The target is an ATP-dependent DNA ligase family profile domain-containing protein.

Target sequence: MARKPTARSEFVMFDVVYEDGSQRSNRKVDADLLGGLDGDEPARAAIMEQDRAISEKSGLPPLNIKTIKRSGK

Starting nanobody binder, numbered sequentially along the chain: QVQLQESGGGLVQAGGSLRLSCAASGSIAGIYLLGWYRQAPGKEREFVAAIINESSTKYRDSVKGRFTISRDNAKNTVYLQMNSLKPEDTAVYYCAAFELRGGEVYDYWGQGTQVTVSS

All structures and binding effects described here are computed, not measured.

Problem: What does the swap Val105Pro in the binder's CDR3 loop do?

Solution: It is expected to help, and this mutant becomes the parent sequence. Valine lies against Ala53, Ile54 and Lys57 on a target helix. Proline gives up Ile54, but binder Phe98 takes over that contact and binder Asp107 settles against target Lys57. The rigid ring may steady the loop.

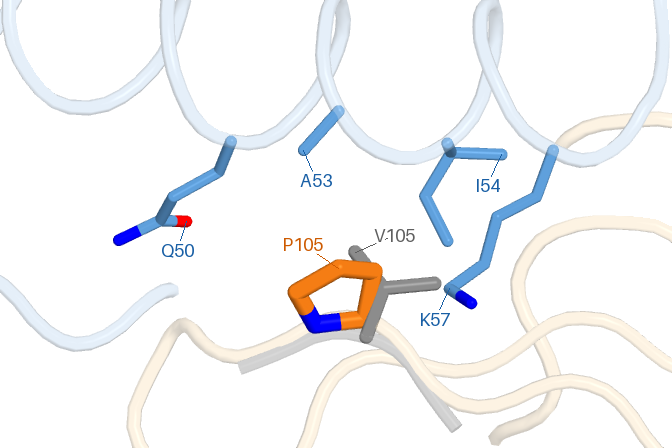
Val105Pro is shown with the old side chain gray, the new one orange, and target Gln50, Ala53, Ile54 and Lys57 blue. In every panel, a dashed line is a polar contact in that particular model; only those that persist from model to model count as bonds in the text.

Problem: How does Leu33Lys in CDR1 compare with the parent sequence?

Solution: Predicted affinity is far lower, so leucine stays. It only grazes target Ser58 and Leu60, yet the mutant has no reliably modelled binding position. A charge may be hard to accommodate beside the nonpolar Leu60.

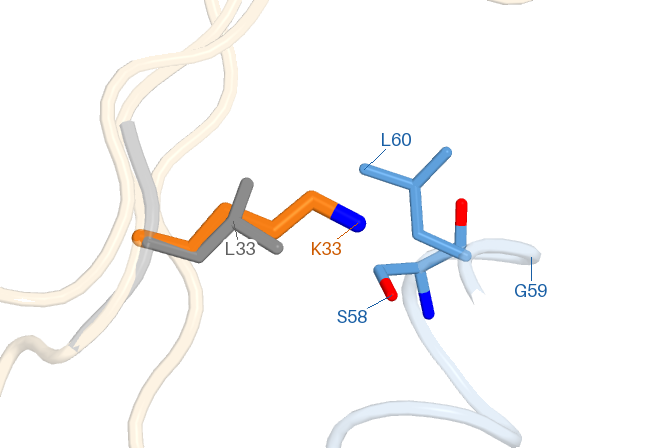
Leu33Lys is overlaid on the parent's pose near target Ser58, Gly59 and Leu60.

Problem: What follows from Phe98Gly in CDR3?

Solution: The swap is predicted to be very damaging and is dropped. The phenylalanine ring covers target Ile54, Lys57 and Ser58, whereas the mutant cannot be placed with confidence. Glycine removes that packing surface and may also loosen the loop.

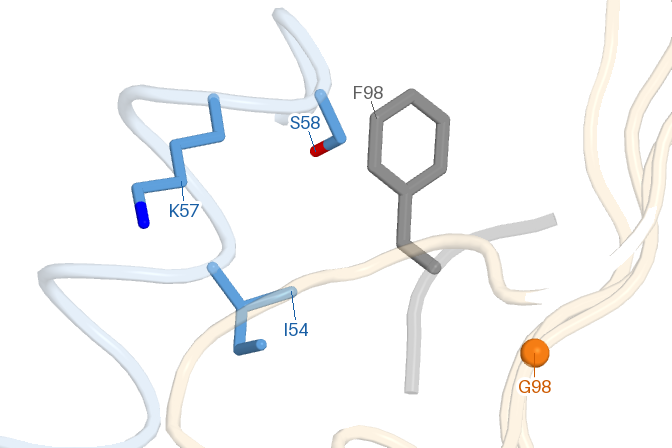
Phe98Gly appears with target Ile54, Lys57 and Ser58.

Problem: How does a mutant with Pro105Val and Asp107Thr, both in CDR3, fare?

Solution: The pair is expected to hurt and is not kept. Valine regains target Ile54, but neutral threonine cannot replace the aspartate's salt bridge to target Lys57. Binder Tyr32 also loses its hydrogen bond to target Asp51. Either swap could contribute to the decline.

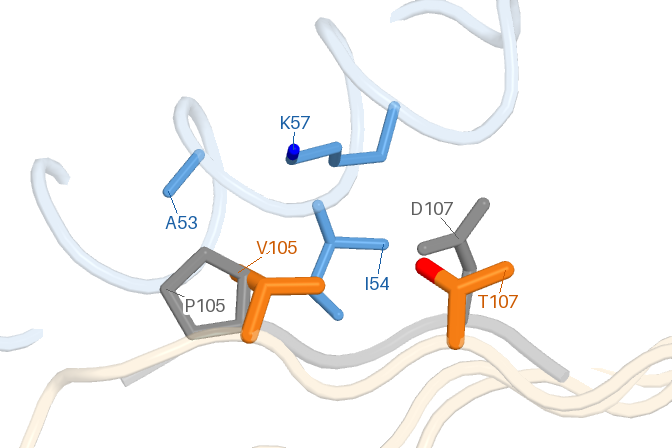
Pro105Val and Asp107Thr are drawn with target Ala53, Ile54 and Lys57.

Problem: What is the effect of Lys58Arg in the binder's CDR2?

Solution: Predicted affinity is about the same, and the parent sequence stands. Lysine just brushes target Leu63, while arginine forms a salt bridge with target Asp20. The cost of drawing both charges out of water may cancel their attraction.

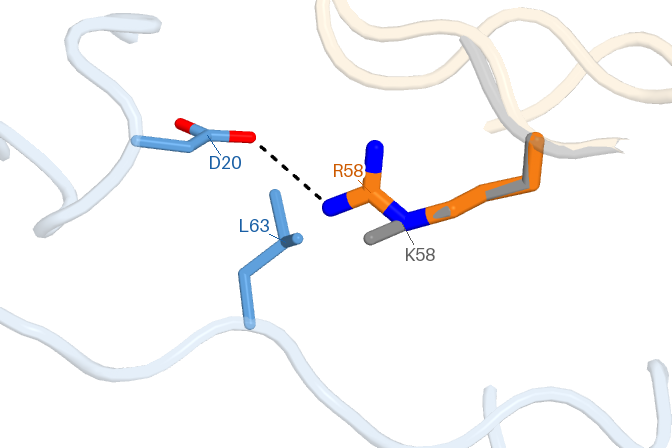
Lys58Arg is shown beside target Asp20 and Leu63.

Problem: What happens with Asn53Arg in CDR2?

Solution: It is expected to hurt greatly, so asparagine remains. Asparagine fits against target Tyr18, Ser22 and Arg24 and hydrogen-bonds to Ser22. Arginine keeps that bond but trades packing at Ser22 for target Leu63, which binder Ile52 loses. A long, positive side chain may crowd this site or repel target Arg24.

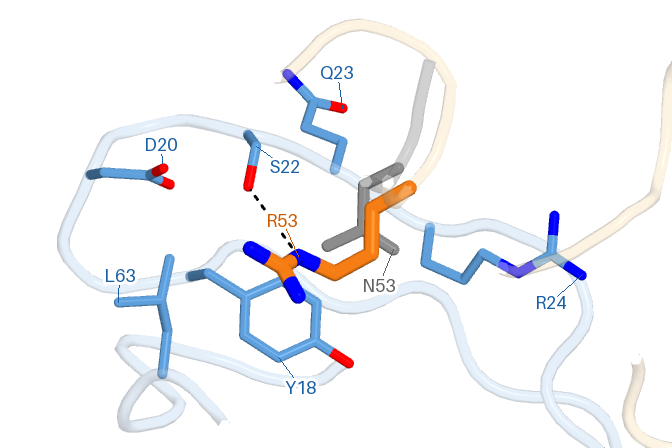
Asn53Arg appears among target Tyr18, Ser22, Arg24 and Leu63.

Problem: How do Ala50Trp, Ser56Lys and Lys58Met act together in CDR2?

Solution: Predicted affinity is lower, and none is retained. Alanine scarcely reaches target Leu60, while tryptophan spreads over target Gly59, Leu60 and Pro61. Binder Lys56 turns a hydrogen bond with target Asp20 into a salt bridge, and binder position 58 shifts its faint contact from target Leu63 to Leu60. Although binder Leu33 and Ile52 gain Leu60, binder Phe47, Ile52 and Asn53 lose target Leu60, Leu63 and Tyr18, respectively. The new contacts may displace better ones.

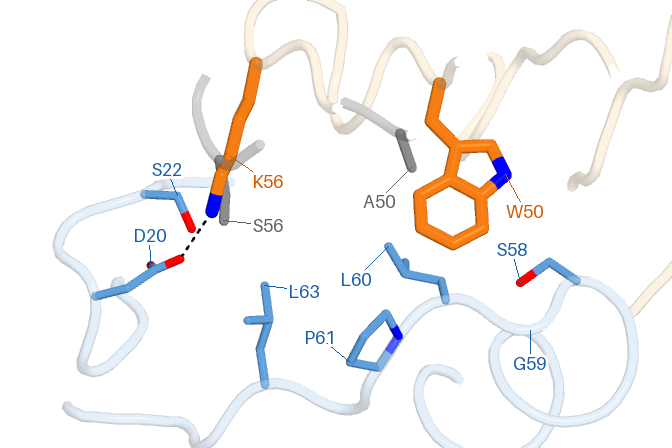
Ala50Trp and Ser56Lys are shown with target Asp20, Gly59, Leu60 and Pro61.

Problem: What comes of combining Ser56Thr in CDR2 with Pro105Val in CDR3?

Solution: This mutant is predicted to be damaging and is set aside. Threonine preserves serine's hydrogen bond to target Asp20. Valine adds target Ile54 and binder Leu100 reaches target Arg27, but the packing gained with proline disappears, as does binder Tyr32's bond to target Asp51. Given proline's earlier benefit, its removal is the likelier cause.

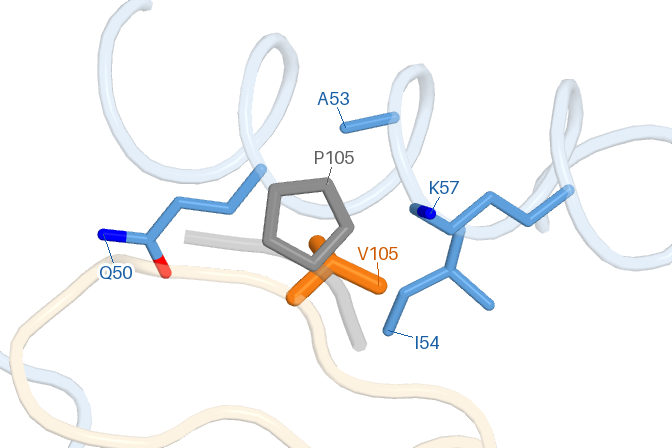
Pro105Val is drawn with target Gln50, Ala53, Ile54 and Lys57.

Problem: How does the binder respond to Phe98Leu in CDR3?

Solution: Its predicted affinity is lower, so phenylalanine stays. Both side chains rest on target Ile54, Lys57 and Ser58, so the contacts alone do not explain the difference. A broad, flat ring may fill the space more completely.

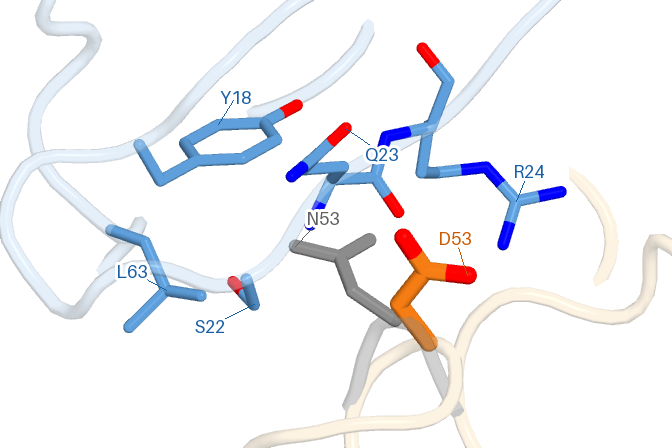
Phe98Leu is shown against target Ile54, Lys57 and Ser58.

Problem: What do Asn53Asp in CDR2 and Phe98Gln in CDR3 do jointly?

Solution: They are expected to hurt severely and are discarded. No dependable complex emerges, so the new contacts are unknown. One swap puts a charge where asparagine bonds to target Ser22, and the other puts a polar amide where the ring covers target Ile54. Their effects cannot be separated.

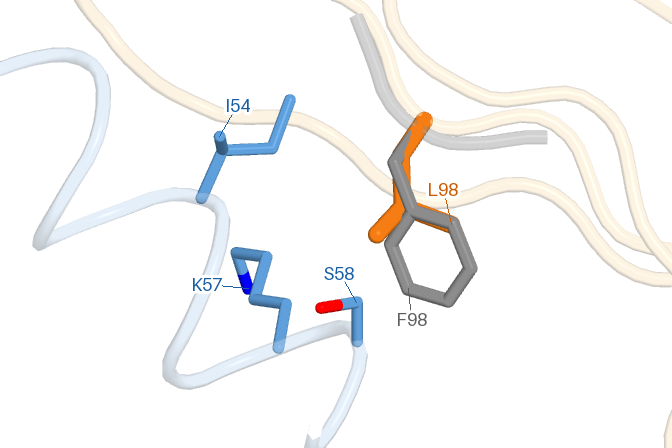
Asn53Asp is overlaid on the parent's pose near target Tyr18, Ser22 and Arg24.

Problem: How does Ser56Thr in CDR2 fare alongside Leu100Trp in CDR3?

Solution: The combination is predicted to be advantageous, and both swaps enter the parent sequence. Threonine maintains the bond to target Asp20. Leucine meets target Gln50 and Ile54, while tryptophan adds target Arg27 and Asp51 and a hydrogen bond to the Gln50 backbone. Binder Tyr32 loses its hold on Asp51. The large indole, with its NH donor, plausibly drives the gain, though neither swap is tested alone.

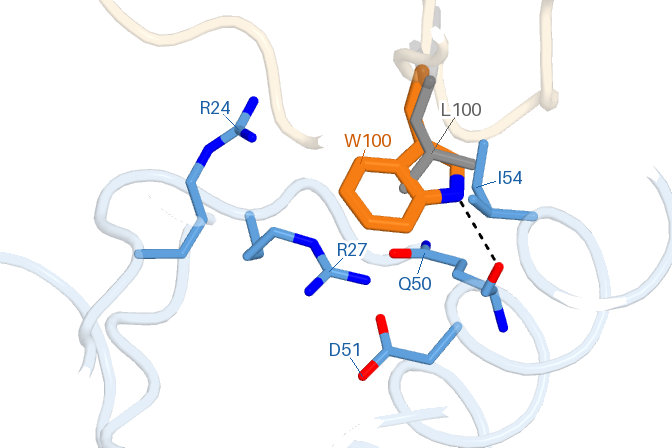
Leu100Trp appears with target Arg27, Gln50, Asp51 and Ile54.

Problem: What results from Gly102Phe and Pro105Glu in CDR3?

Solution: Predicted affinity is much lower, and the parent sequence is unchanged. Phenylalanine leans on target Phe11 and Lys28, where glycine hardly reaches Phe11. However, binder positions 98 and 105 both lose target Ile54, and binder Trp100 loses target Asp51. Replacing proline may unsettle the loop, but the added ring could share the blame.

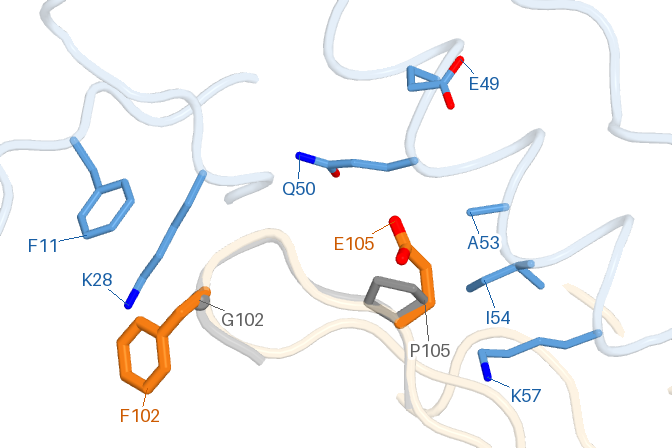
Pro105Glu and Gly102Phe are drawn with target Phe11, Lys28, Ala53, Ile54 and Lys57.

Problem: What is the effect of Gly30Trp in CDR1 with Glu99Ala and Gly102Asp in CDR3?

Solution: Predicted affinity is higher, and all three swaps are carried forward. Aspartate rests on target Phe11 and forms a salt bridge with target Lys28. Target Arg24 loses its salt bridge to binder Glu99 and its backbone hydrogen bond with binder Gly30, but bonds instead to the binder's Asn53 and Ala29 backbone. The new tryptophan and alanine make only glancing contact. The charge pair and rearranged bonds may both matter, but no swap is isolated.

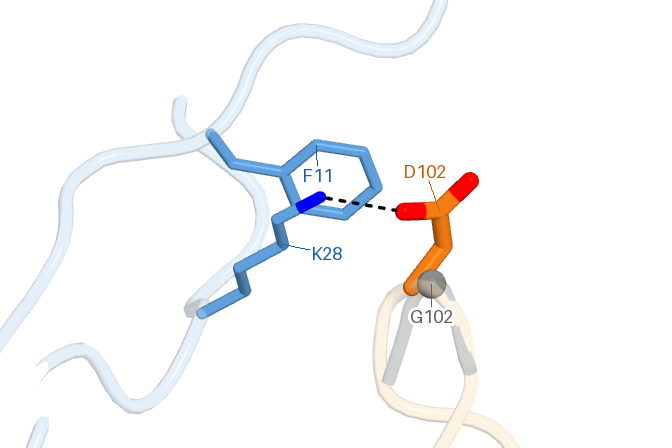
Gly102Asp is shown beside target Phe11 and Lys28.

Problem: How does a mutant with Leu33Arg in CDR1 and Phe98Arg in CDR3 compare?

Solution: It is predicted to be highly damaging and is rejected. The original residues face target Ile54 and Ser58, leucine only lightly, and the mutant yields no trustworthy arrangement. As earlier swaps suggest, both positions probably suit nonpolar side chains.

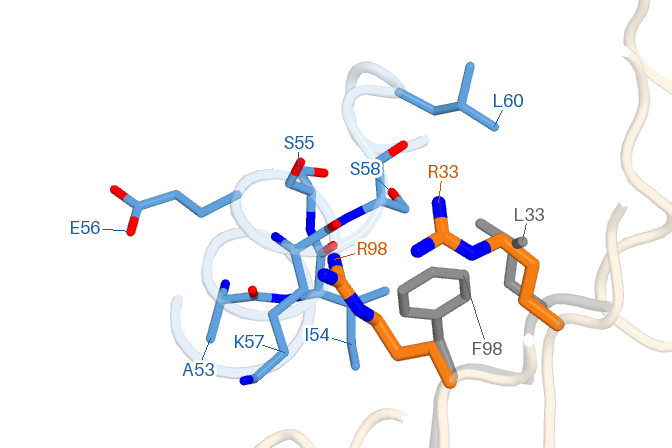
Phe98Arg and Leu33Arg are overlaid on the parent's pose near target Ile54, Lys57, Ser58 and Leu60.

Problem: What does Ala29Tyr in CDR1 do?

Solution: It is predicted to be tolerated, with no clear change, and is not adopted. Both residues hydrogen-bond to target Arg24 through the backbone, which probably explains why the side chain matters little.

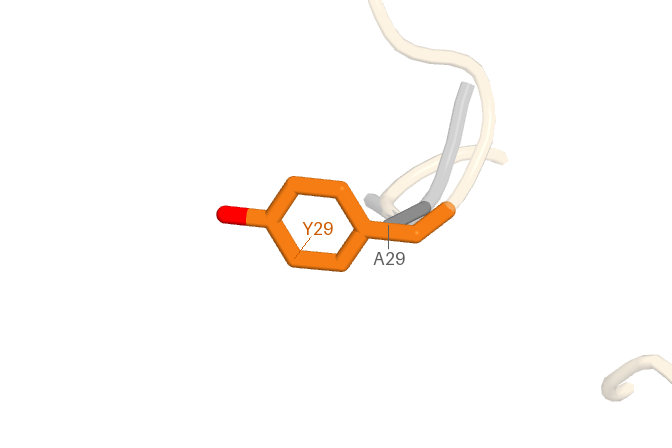
Ala29Tyr is shown with no target residue close enough to draw.

Problem: What happens when Asn53Tyr and Thr56His in CDR2 join Trp100Thr in CDR3?

Solution: The set is expected to hurt badly and is dropped. Tyrosine lies against target Tyr18 and Arg24 but lacks asparagine's hydrogen bonds to target Ser22 and Arg24. Histidine still bonds to target Asp20 and adds packing there and on target Leu63. Binder Thr100 gives up target Arg27, Asp51 and the Gln50 backbone bond. The losses at binder positions 53 and 100 are the likeliest causes.

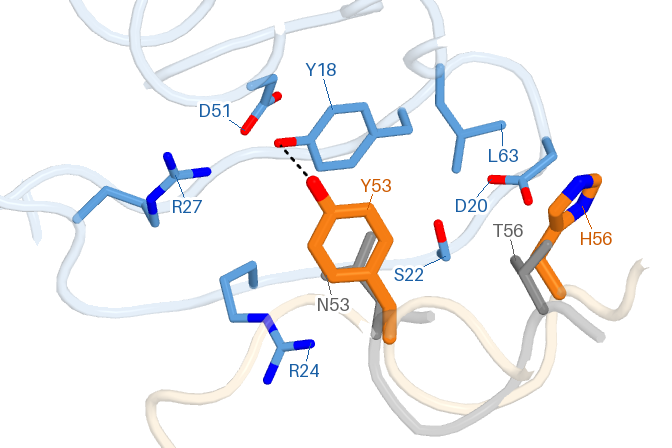
Asn53Tyr and Thr56His appear with target Tyr18, Asp20, Ser22, Arg24 and Leu63.

Problem: How does Ile31His in CDR1 fare with Asp102Gly and Asp107Ser in CDR3?

Solution: Predicted affinity is far lower, so the parent sequence is retained. Histidine keeps the backbone bond to target Arg24, but the salt bridges to target Lys28 and Lys57 vanish, along with packing on target Phe11. Binder Ala29 and Trp100 also lose contacts. Removing both acids probably matters most, though histidine's part is unresolved.

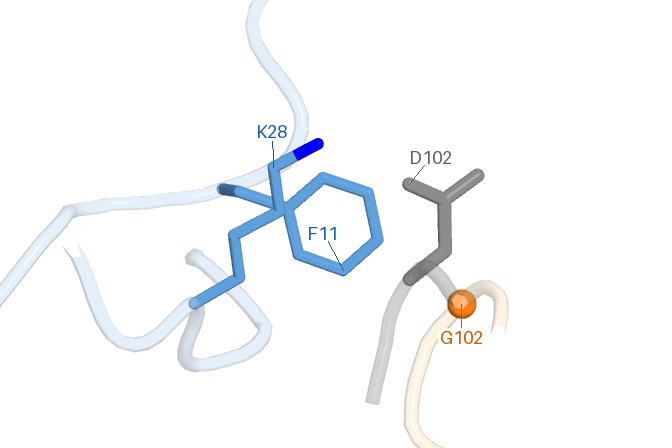
Asp102Gly is drawn with target Phe11 and Lys28.

The best design overall carries Gly30Trp, Ser56Thr, Glu99Ala, Leu100Trp, Gly102Asp and Val105Pro. Its predicted affinity is far higher than the starting binder's, and its interface is modelled with confidence.

Final sequence: QVQLQESGGGLVQAGGSLRLSCAASGSIAWIYLLGWYRQAPGKEREFVAAIINESTTKYRDSVKGRFTISRDNAKNTVYLQMNSLKPEDTAVYYCAAFAWRDGEPYDYWGQGTQVTVSS

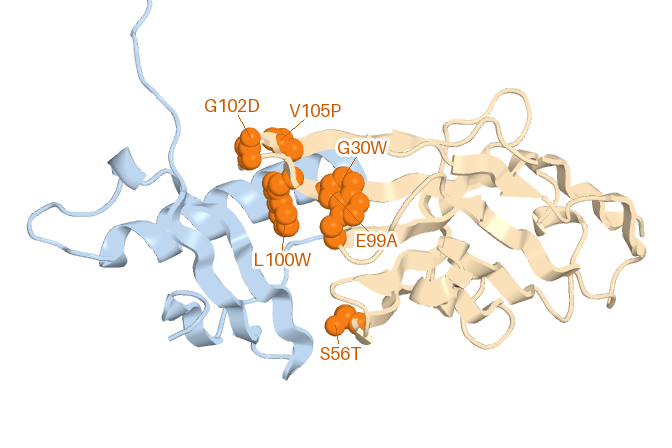
The whole final complex shows the target in pale blue, the binder in pale orange, and side chains that differ from the start as orange spheres.

The predictions favor a binder whose CDR3 covers the target helix around Ile54, with phenylalanine at 98, proline at 105 and probably tryptophan at 100. They also favor acids at binder positions 102 and 107, facing target Lys28 and Lys57, although that evidence comes from combined swaps.

In CDR2, the favored design has a compact asparagine at 53 bonding to target Ser22 and Arg24, and a small hydroxyl side chain at 56 for target Asp20. The CDR1 backbone also holds target Arg24. Binder Tyr37, Phe47 and Ile52 meet target Ser58, Leu60 and Leu63, respectively, but are never varied.

The predictions disfavor positive charge at binder position 33, bulky residues at 53, and loss of the ring at 98 or 105. An extra salt bridge or more packing is not enough by itself to raise predicted affinity, especially when neighboring contacts are lost.